A nanobody against the carrier domain of Preu3

The starting design is a 117-residue nanobody that lies against the carrier domain of Preu3, a non-reducing polyketide synthase from Preussia isomera, using all three CDRs and one face of its framework. All structures here are models, and computation, not experiment, decides whether a change strengthens, weakens or preserves binding.

Target sequence: VDYLAQVKALLHKVSDVPIDTIQKDSTLDDLGIDSLMVMEVQTEVHSEFQLTIPNKDWATLETPGKLAEYLAKTL

Starting nanobody: QVQLQESGGGLVEAGGSLRLSCLGSGLISILSKLGWFRQAPGKEREFVASISWSSGSTNYADSVKGRFTISRDNAKNTVYLQMSSLKPEDTAVYYCAGGGRGVPIVWGQGTQVTVSS

Predicted starting complex, target first:
């Protein structure tokens, strides 16, 4: 399963940032992902994958690549 | 200092409709996006719908697509959630929320929606 592609699609849906500009190493902050958008991502991950990521883990998931890697390891 | 106030909650029969309102007051210009979240007893808060203040772009959780519509009235500083085809599993406290770049999330107090079967 290509979790990076799914993460990019989710970030595009939430932020309207063009999907082709979302790189695995882009920070969410540099992409303009605001506080509400982060919360949207958290709840969409829960809904789609039945996964609640602890807040302490969320603090380390600052890029699409790190979130995708986390999903690959956890799911 | 930004405040969000929900209204329109209540008891409704399954299959019915209800419209929630979220009135913003104060320095609402710092918010770029508003949305609705809900929390049922014993469950995590979940995303329902959001709308961009400037562009009007909307997002919906899959569980509500086709049944709920989010809209805005910038002149009234108000965001609406039109809920249709309501199901008992839609029962929750619904919260309005707003966010922006460098701005902590602002939450309303919540309004109870109860859908009876």
């Amino acid at each position: 399963v290509d979790y990076l592609a799914q993460v990019k699609a989710l970030l595009h849906k939430v932020s309207d940032v063009p999907i082709d500009t979302i790189q695995k190493d882009s920070t969410l902050d540099d992409l303009g992902i605001d506080s509400l958008m982060v919360m949207e991502v958290q709840t969409e991950v829960h809904s789609e994958f039945q996964l609640t990521i602890p807040n302490k883990d969320w603090a380390t998931l600052e890029t699409p690549g790190k979130l995708a890697e986390y999903l690959a390891k956890t799911l | 200092q930004v405040q969000l106030q929900e209204s329109g909650g209540g008891l409704v029969e399954a299959g019915g409709s209800l419209r929630l309102s979220c009135l913003g007051s104060g320095l609402i210009s710092i918010l770029s996006k508003l949305g609705w979240f809900r929390q049922a007893p014993g469950k995590e808060r979940e995303f329902v719908a959001s709308i961009s203040w400037s562009s009007g772009s909307t997002n919906y959780a899959d569980s509500v697509k086709g049944r709920f519509t989010i809209s805005r009235d910038n002149a009234k500083n108000t965001v609406y959630l039109q809920m249709s085809s309501l199901k008992p599993e839609d029962t929750a406290v619904y919260y309005c929320a707003g966010g922006g770049r460098g701005v902590p999330i602002v939450w309303g107090q919540g309004t109870q929606v109860t859908v009876s079967s």

Residues are numbered sequentially along each chain, not by an antibody scheme. The nanobody's Phe37, Ile105 and Trp107 gather around a hydrophobic patch formed by Leu36 and Met39 on a target helix, while its Phe47 rests on target Glu40 and Thr43. Lys33 in CDR1 forms a salt bridge with target Glu40 and a hydrogen bond to the backbone of target Val14, and Ser50 in CDR2 hydrogen-bonds to the same glutamate. At the edge, Arg101 in CDR3 pairs with target Asp29. Each variant is built on and compared with the best design so far, which I call the reference.

The first substitution, p.Asn59Asp in CDR2, is predicted to be harmless, with no real gain either. Asn59 lies against target Lys13, whereas the aspartate ends up near the like charge of target Glu40. Meanwhile the nanobody's Lys65 is no longer close to target Lys13, so one repulsion may simply replace another. The starting design remains the reference.

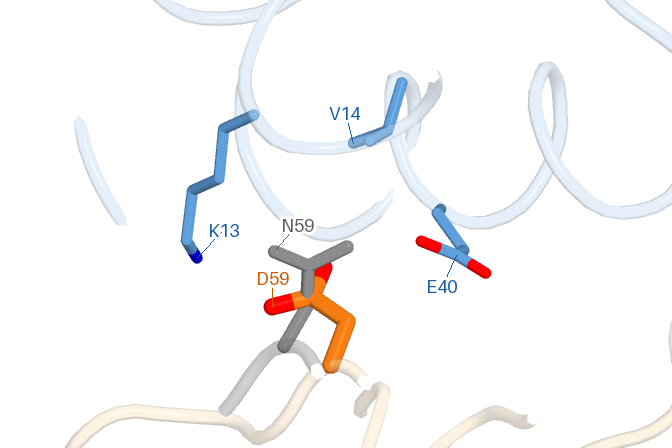
Position 59 in p.Asn59Asp beside target Lys13, Val14 and Glu40, with the old side chain gray, the new one orange and target residues blue. In every panel, a dashed line is a polar contact in that particular model; the text counts only contacts that most of the models share.

Combining p.Ser50Asn with p.Ala97Pro gives a poorer predicted binder. Ser50 has its hydrogen bond to target Glu40 in the reference, and Ala97 grazes target Leu36, but the variant cannot be placed reliably. A longer side chain might spoil that bond, or proline might distort the base of CDR3.

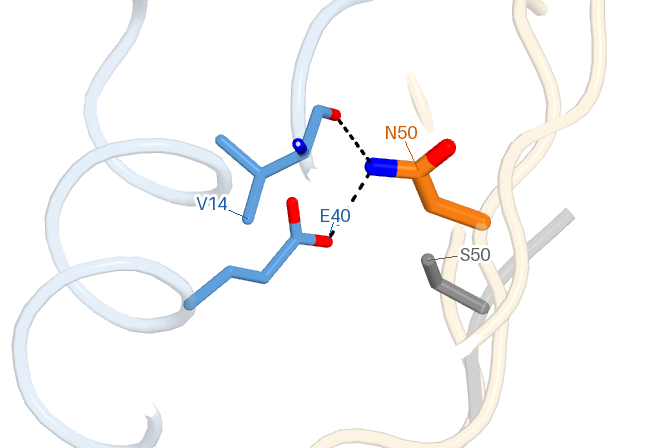
The p.Ser50Asn substitution with target Val14 and Glu40.

With p.Ile105Asn in CDR3, the design ranks better. Isoleucine packs against target Ser35, Leu36 and Met39; asparagine keeps the Leu36 contact and hydrogen-bonds to target Asp34 and Ser35. An amide probably suits this polar rim of the hydrophobic patch, although the whole pose also shifts. The nanobody's Arg45 now meets target Met39, and its Asn59 packs on target Glu40 and bonds to target Glu44. In exchange, Ser32 and Ser57 lose their bonds to target Asp34 and Asp16, respectively, and Lys33 leaves target Leu36. This variant becomes the reference.

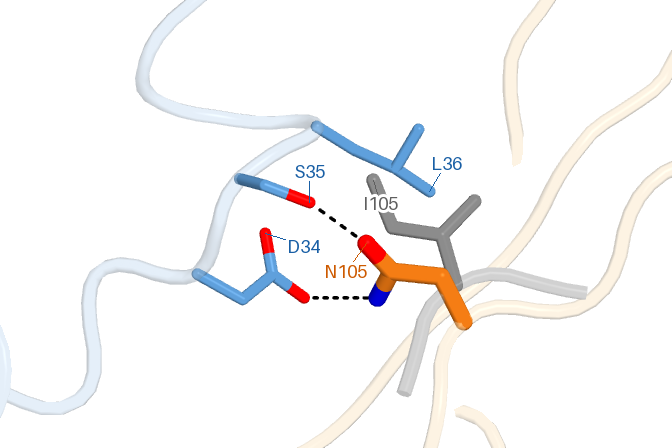
The p.Ile105Asn substitution with target Asp34, Ser35 and Leu36, the earlier nanobody superimposed on the new pose.

The CDR2 pair p.Ser57Ala and p.Asn59Ser is predicted to be harmful. Ser57 has no stable contact to lose, but Asn59 by now hydrogen-bonds to both Glu40 and Glu44 of the target. Serine may be too short to span them, though the variant yields no dependable pose in which to check.

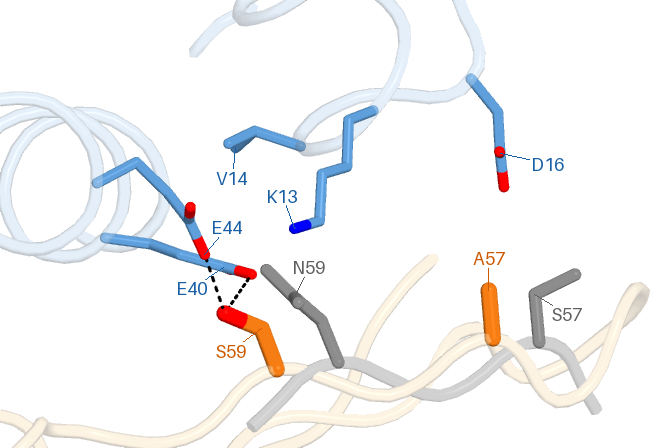
The p.Asn59Ser and p.Ser57Ala substitutions with target Lys13, Asp16, Glu40 and Glu44.

A variant carrying p.Ser57Gly and p.Gly100Thr is inferior by the score. Position 57 makes no lasting contact either way, and threonine at 100 only brushes target Asp34, as glycine does. The nanobody's Ser55 even gains a bond to target Asp16, and its Arg101 a contact with target Gly32, so the contacts do not explain the decline.

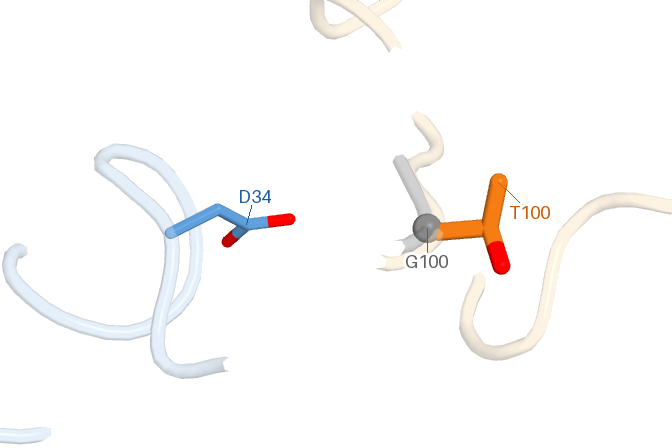
The p.Gly100Thr substitution next to target Asp34.

Together, p.Ser52Trp and p.Gly100Asn make a far better predicted binder. Ser52 in CDR2 scarcely reaches target Asp16, whereas tryptophan lies across target Ser15, Asp16 and Met37. Asn100 gives up glycine's faint contact with target Asp34 and finds no steady partner, and the nanobody's Asn59 stops packing on target Glu40. The broad indole covering more target surface is the likeliest explanation, but neither substitution is tested alone, and Asn100 could affect the shape of CDR3. Both are carried forward in the new reference.

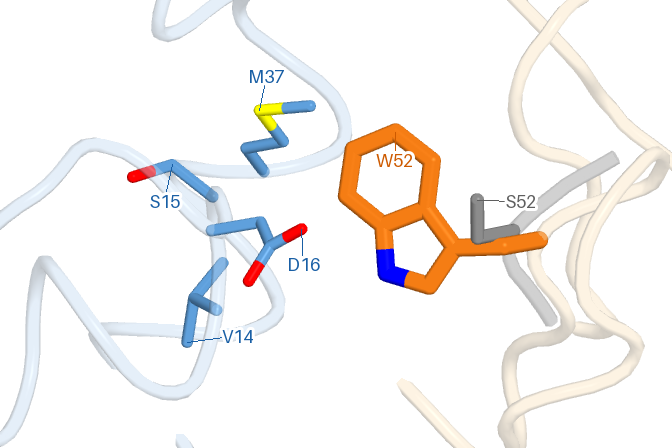
The p.Ser52Trp substitution with target Val14, Ser15, Asp16 and Met37.

Introducing p.Lys33Arg and p.Gly99Arg makes the design rank far worse. In the reference, Lys33 links the target's Val14 backbone and Glu40, and Gly99 skims target Asp34 and Leu36. No convincing pose emerges for the variant. Positive charge should suit this acidic surface, so I suspect that two bulky guanidinium groups crowd one small site.

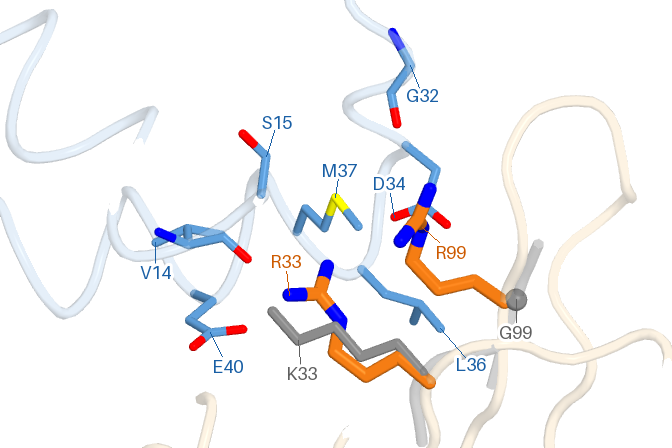
The p.Lys33Arg and p.Gly99Arg substitutions near target Val14, Asp34, Leu36 and Glu40, with the variant superimposed on the earlier pose.

The combination of p.Ser50Tyr and p.Gly98Asn is predicted to be very harmful. It replaces the small hydroxyl that bonds to target Glu40 and a glycine that just reaches target Leu36, and the model settles on no clear arrangement. Either position may lack room for a larger side chain.

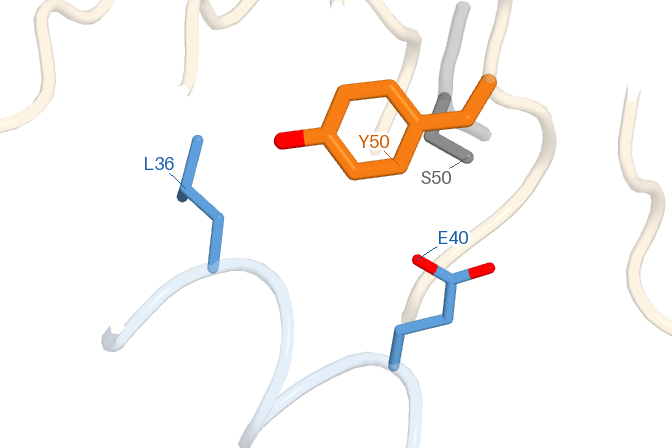
The p.Ser50Tyr substitution with target Leu36 and Glu40.

In CDR3, p.Gly99Gln with p.Asn100Tyr is markedly inferior by the score. Gln99 turns a glancing contact into packing against target Asp34 and Met37, while Tyr100, like the asparagine, has no steady partner. The nanobody's Arg101, which in the reference bonds to the backbone of target Asp30 and Leu31, loses the Asp30 bond. The added packing may come at the expense of the loop's preferred shape.

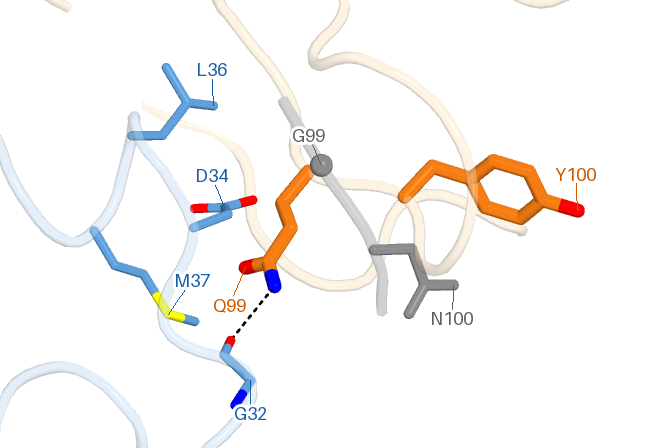
The p.Gly99Gln and p.Asn100Tyr substitutions with target Gly32, Asp34, Leu36 and Met37.

Pairing p.Ser50Tyr with p.Gly98Ile produces a much poorer predicted binder. The same serine bond to target Glu40 and light glycine contact with target Leu36 are at stake, and again the pose is uncertain. Tyr50 is common to both pairs, but each also enlarges position 98, so the two effects cannot be separated.

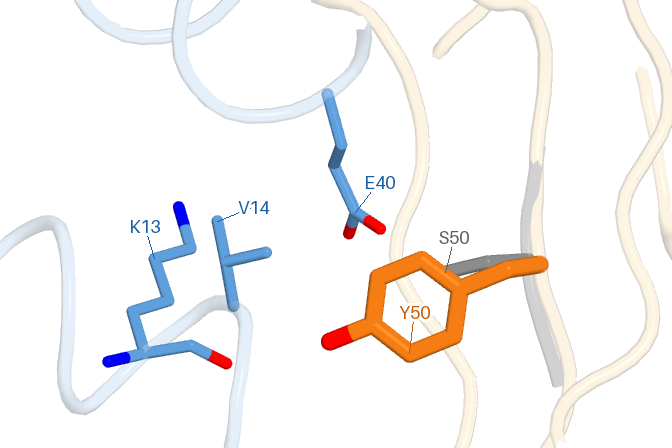
The p.Ser50Tyr substitution near target Lys13, Val14 and Glu40, with the variant overlaid on the earlier pose.

The variant with p.Gly98Ser and p.Arg101His ranks worse. Ser98 touches target Leu36 as lightly as glycine does. Histidine rests on target Gly32 in place of arginine's hydrogen bonds to the backbone of target Asp30 and Leu31, presumably lacking the reach and the multiple donors. The nanobody's Asn105 also loses its bond to target Asp34.

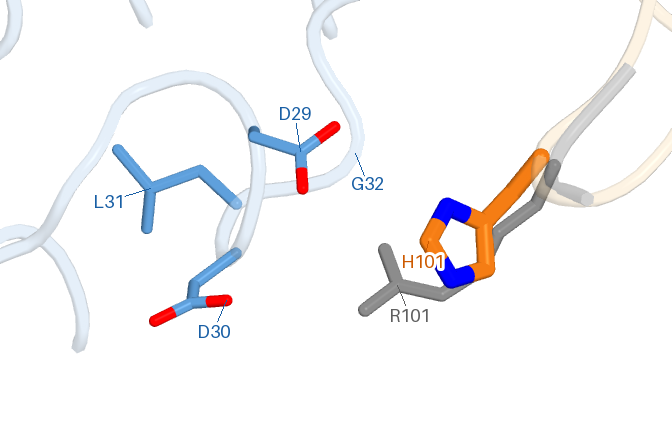
The p.Arg101His substitution with target Asp29, Asp30, Leu31 and Gly32.

Making p.Ser50Ile and p.Asn105Tyr together is predicted to do considerable harm. This removes the serine that bonds to target Glu40 and the amide that bonds to target Asp34 and Ser35. With no trustworthy pose, I can only infer that the bulkier replacements fit these polar sites poorly.

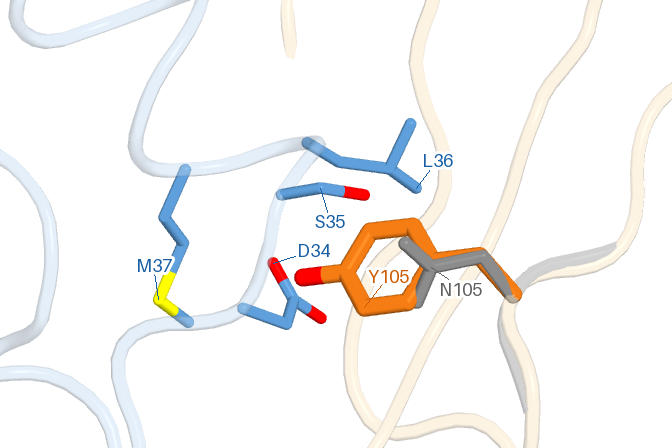
The p.Asn105Tyr substitution beside target Asp34, Ser35, Leu36 and Met37, with the variant superimposed on the earlier pose.

With p.Ser50Gly and p.Gly99Arg, the nanobody is a far poorer predicted binder. Gly50 loses the bond to target Glu40. Arg99, in contrast to the barely engaged glycine, packs on target Leu36 and Met37, forms a salt bridge with target Glu40 and bonds to the target's Val14 backbone, while the nanobody's Arg101 gains a contact with target Met37. However, Lys33 loses its own bond to that backbone, and Trp52 comes away from target Ser15 and Met37. The arginine seems to compete for a site that is already well occupied.

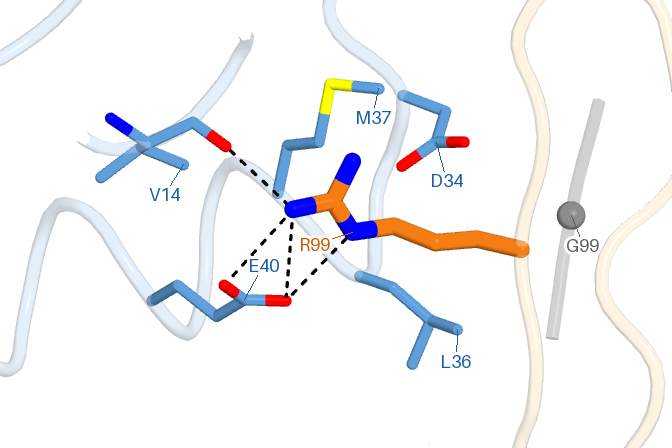
The p.Gly99Arg substitution with target Val14, Asp34, Leu36, Met37 and Glu40.

On its own, p.Arg101Trp is inferior by the score. Like histidine, tryptophan leans on target Gly32 and gives up the hydrogen bonds to the backbone of target Asp30 and Leu31. This isolates position 101 and suggests that ring packing is a poor substitute for a long, flexible hydrogen-bond donor.

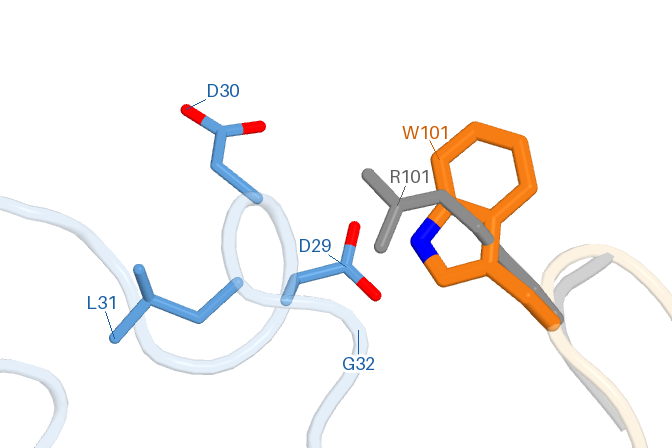
The p.Arg101Trp substitution with target Asp29, Asp30, Leu31 and Gly32.

The pair p.Lys33Gly and p.Trp52Tyr ranks much worse. Glycine cannot supply lysine's links to target Val14 and Glu40, and tyrosine offers a smaller ring to cover target Ser15, Asp16 and Met37. The docking is unresolved, so this says little about whether tyrosine alone would serve.

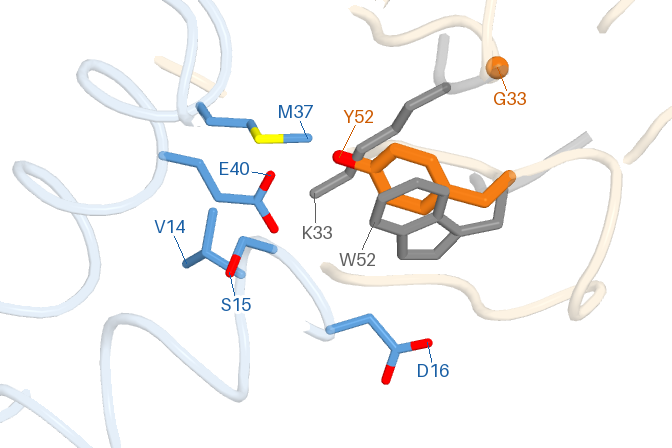
The p.Trp52Tyr and p.Lys33Gly substitutions near target Val14, Ser15, Asp16, Met37 and Glu40, with the variant overlaid on the earlier pose.

The single substitution p.Ser50Thr is predicted to be harmful. Threonine keeps a hydroxyl, yet it only grazes target Glu40 where serine makes a hydrogen bond. The extra methyl group probably hinders the required orientation, which would mean that this position depends on both small size and a well-placed donor.

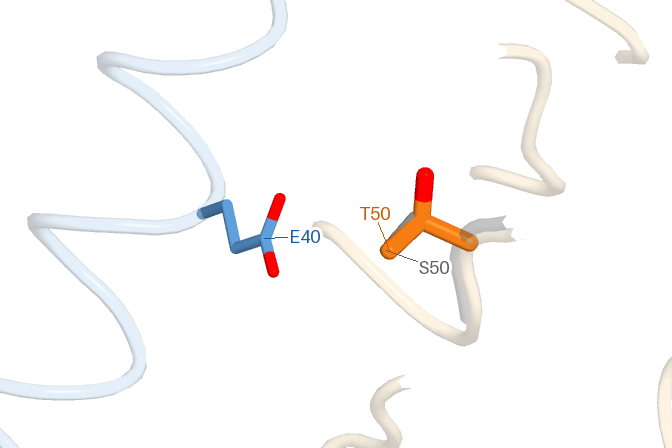
The p.Ser50Thr substitution beside target Glu40.

Combining p.Lys33Glu with p.Asn105Ile makes the design rank far worse. The first reverses the charge that pairs with target Glu40, and the second restores the original isoleucine, which cannot hydrogen-bond to target Asp34 and Ser35 through its side chain. No reliable pose results. Since the starting design docks with Ile105, repulsion at position 33 is a plausible cause, though not an isolated one.

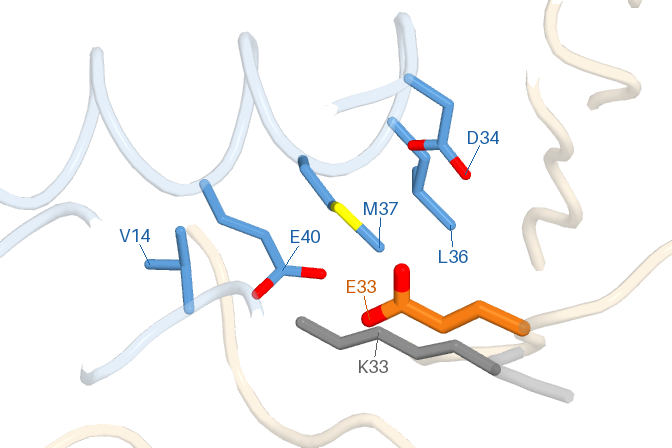
The p.Lys33Glu substitution with target Val14, Asp34, Leu36, Met37 and Glu40.

The best design overall carries p.Ser52Trp, p.Gly100Asn and p.Ile105Asn. It is a far better predicted binder than the starting nanobody, and its interface is modelled with confidence.

Final nanobody: QVQLQESGGGLVEAGGSLRLSCLGSGLISILSKLGWFRQAPGKEREFVASIWWSSGSTNYADSVKGRFTISRDNAKNTVYLQMSSLKPEDTAVYYCAGGNRGVPNVWGQGTQVTVSS

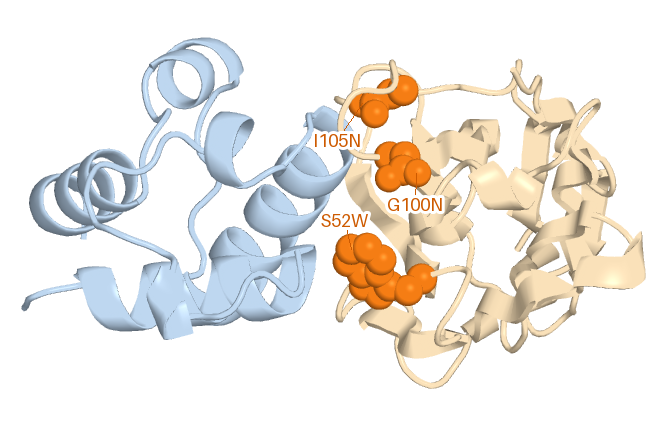
The final complex, with the target pale blue, the nanobody pale orange and the side chains that differ from the start as orange spheres.

The predictions favor a binder that covers the target's hydrophobic patch and supplies well-placed hydrogen-bond donors around it. The nanobody's Phe37, Arg45, Ala97 and Trp107 cover target Leu36 and Met39, and its Phe47 lies over target Glu40 and Thr43. Further out, its Glu44 and Asp62 bond to target Asn55 and Ser47, respectively. The framework positions among these are never varied, so their role rests on the model alone.

Target Glu40 is the polar hub, served by a lysine at nanobody position 33, a small serine at 50 and an amide at 59 that also reaches target Glu44. The predictions further favor asparagine at 105 for target Asp34 and Ser35, arginine at 101 for the backbone of target Asp30 and Leu31, and probably a broad aromatic at 52 over target Ser15, Asp16 and Met37. They argue against rings at 101 and even modest extra bulk at 50. On the weaker evidence of paired substitutions, they also discourage replacing Lys33, especially with an acid, or enlarging Gly98 and Gly99, where a new side chain can gain contacts while disturbing those its neighbors already make.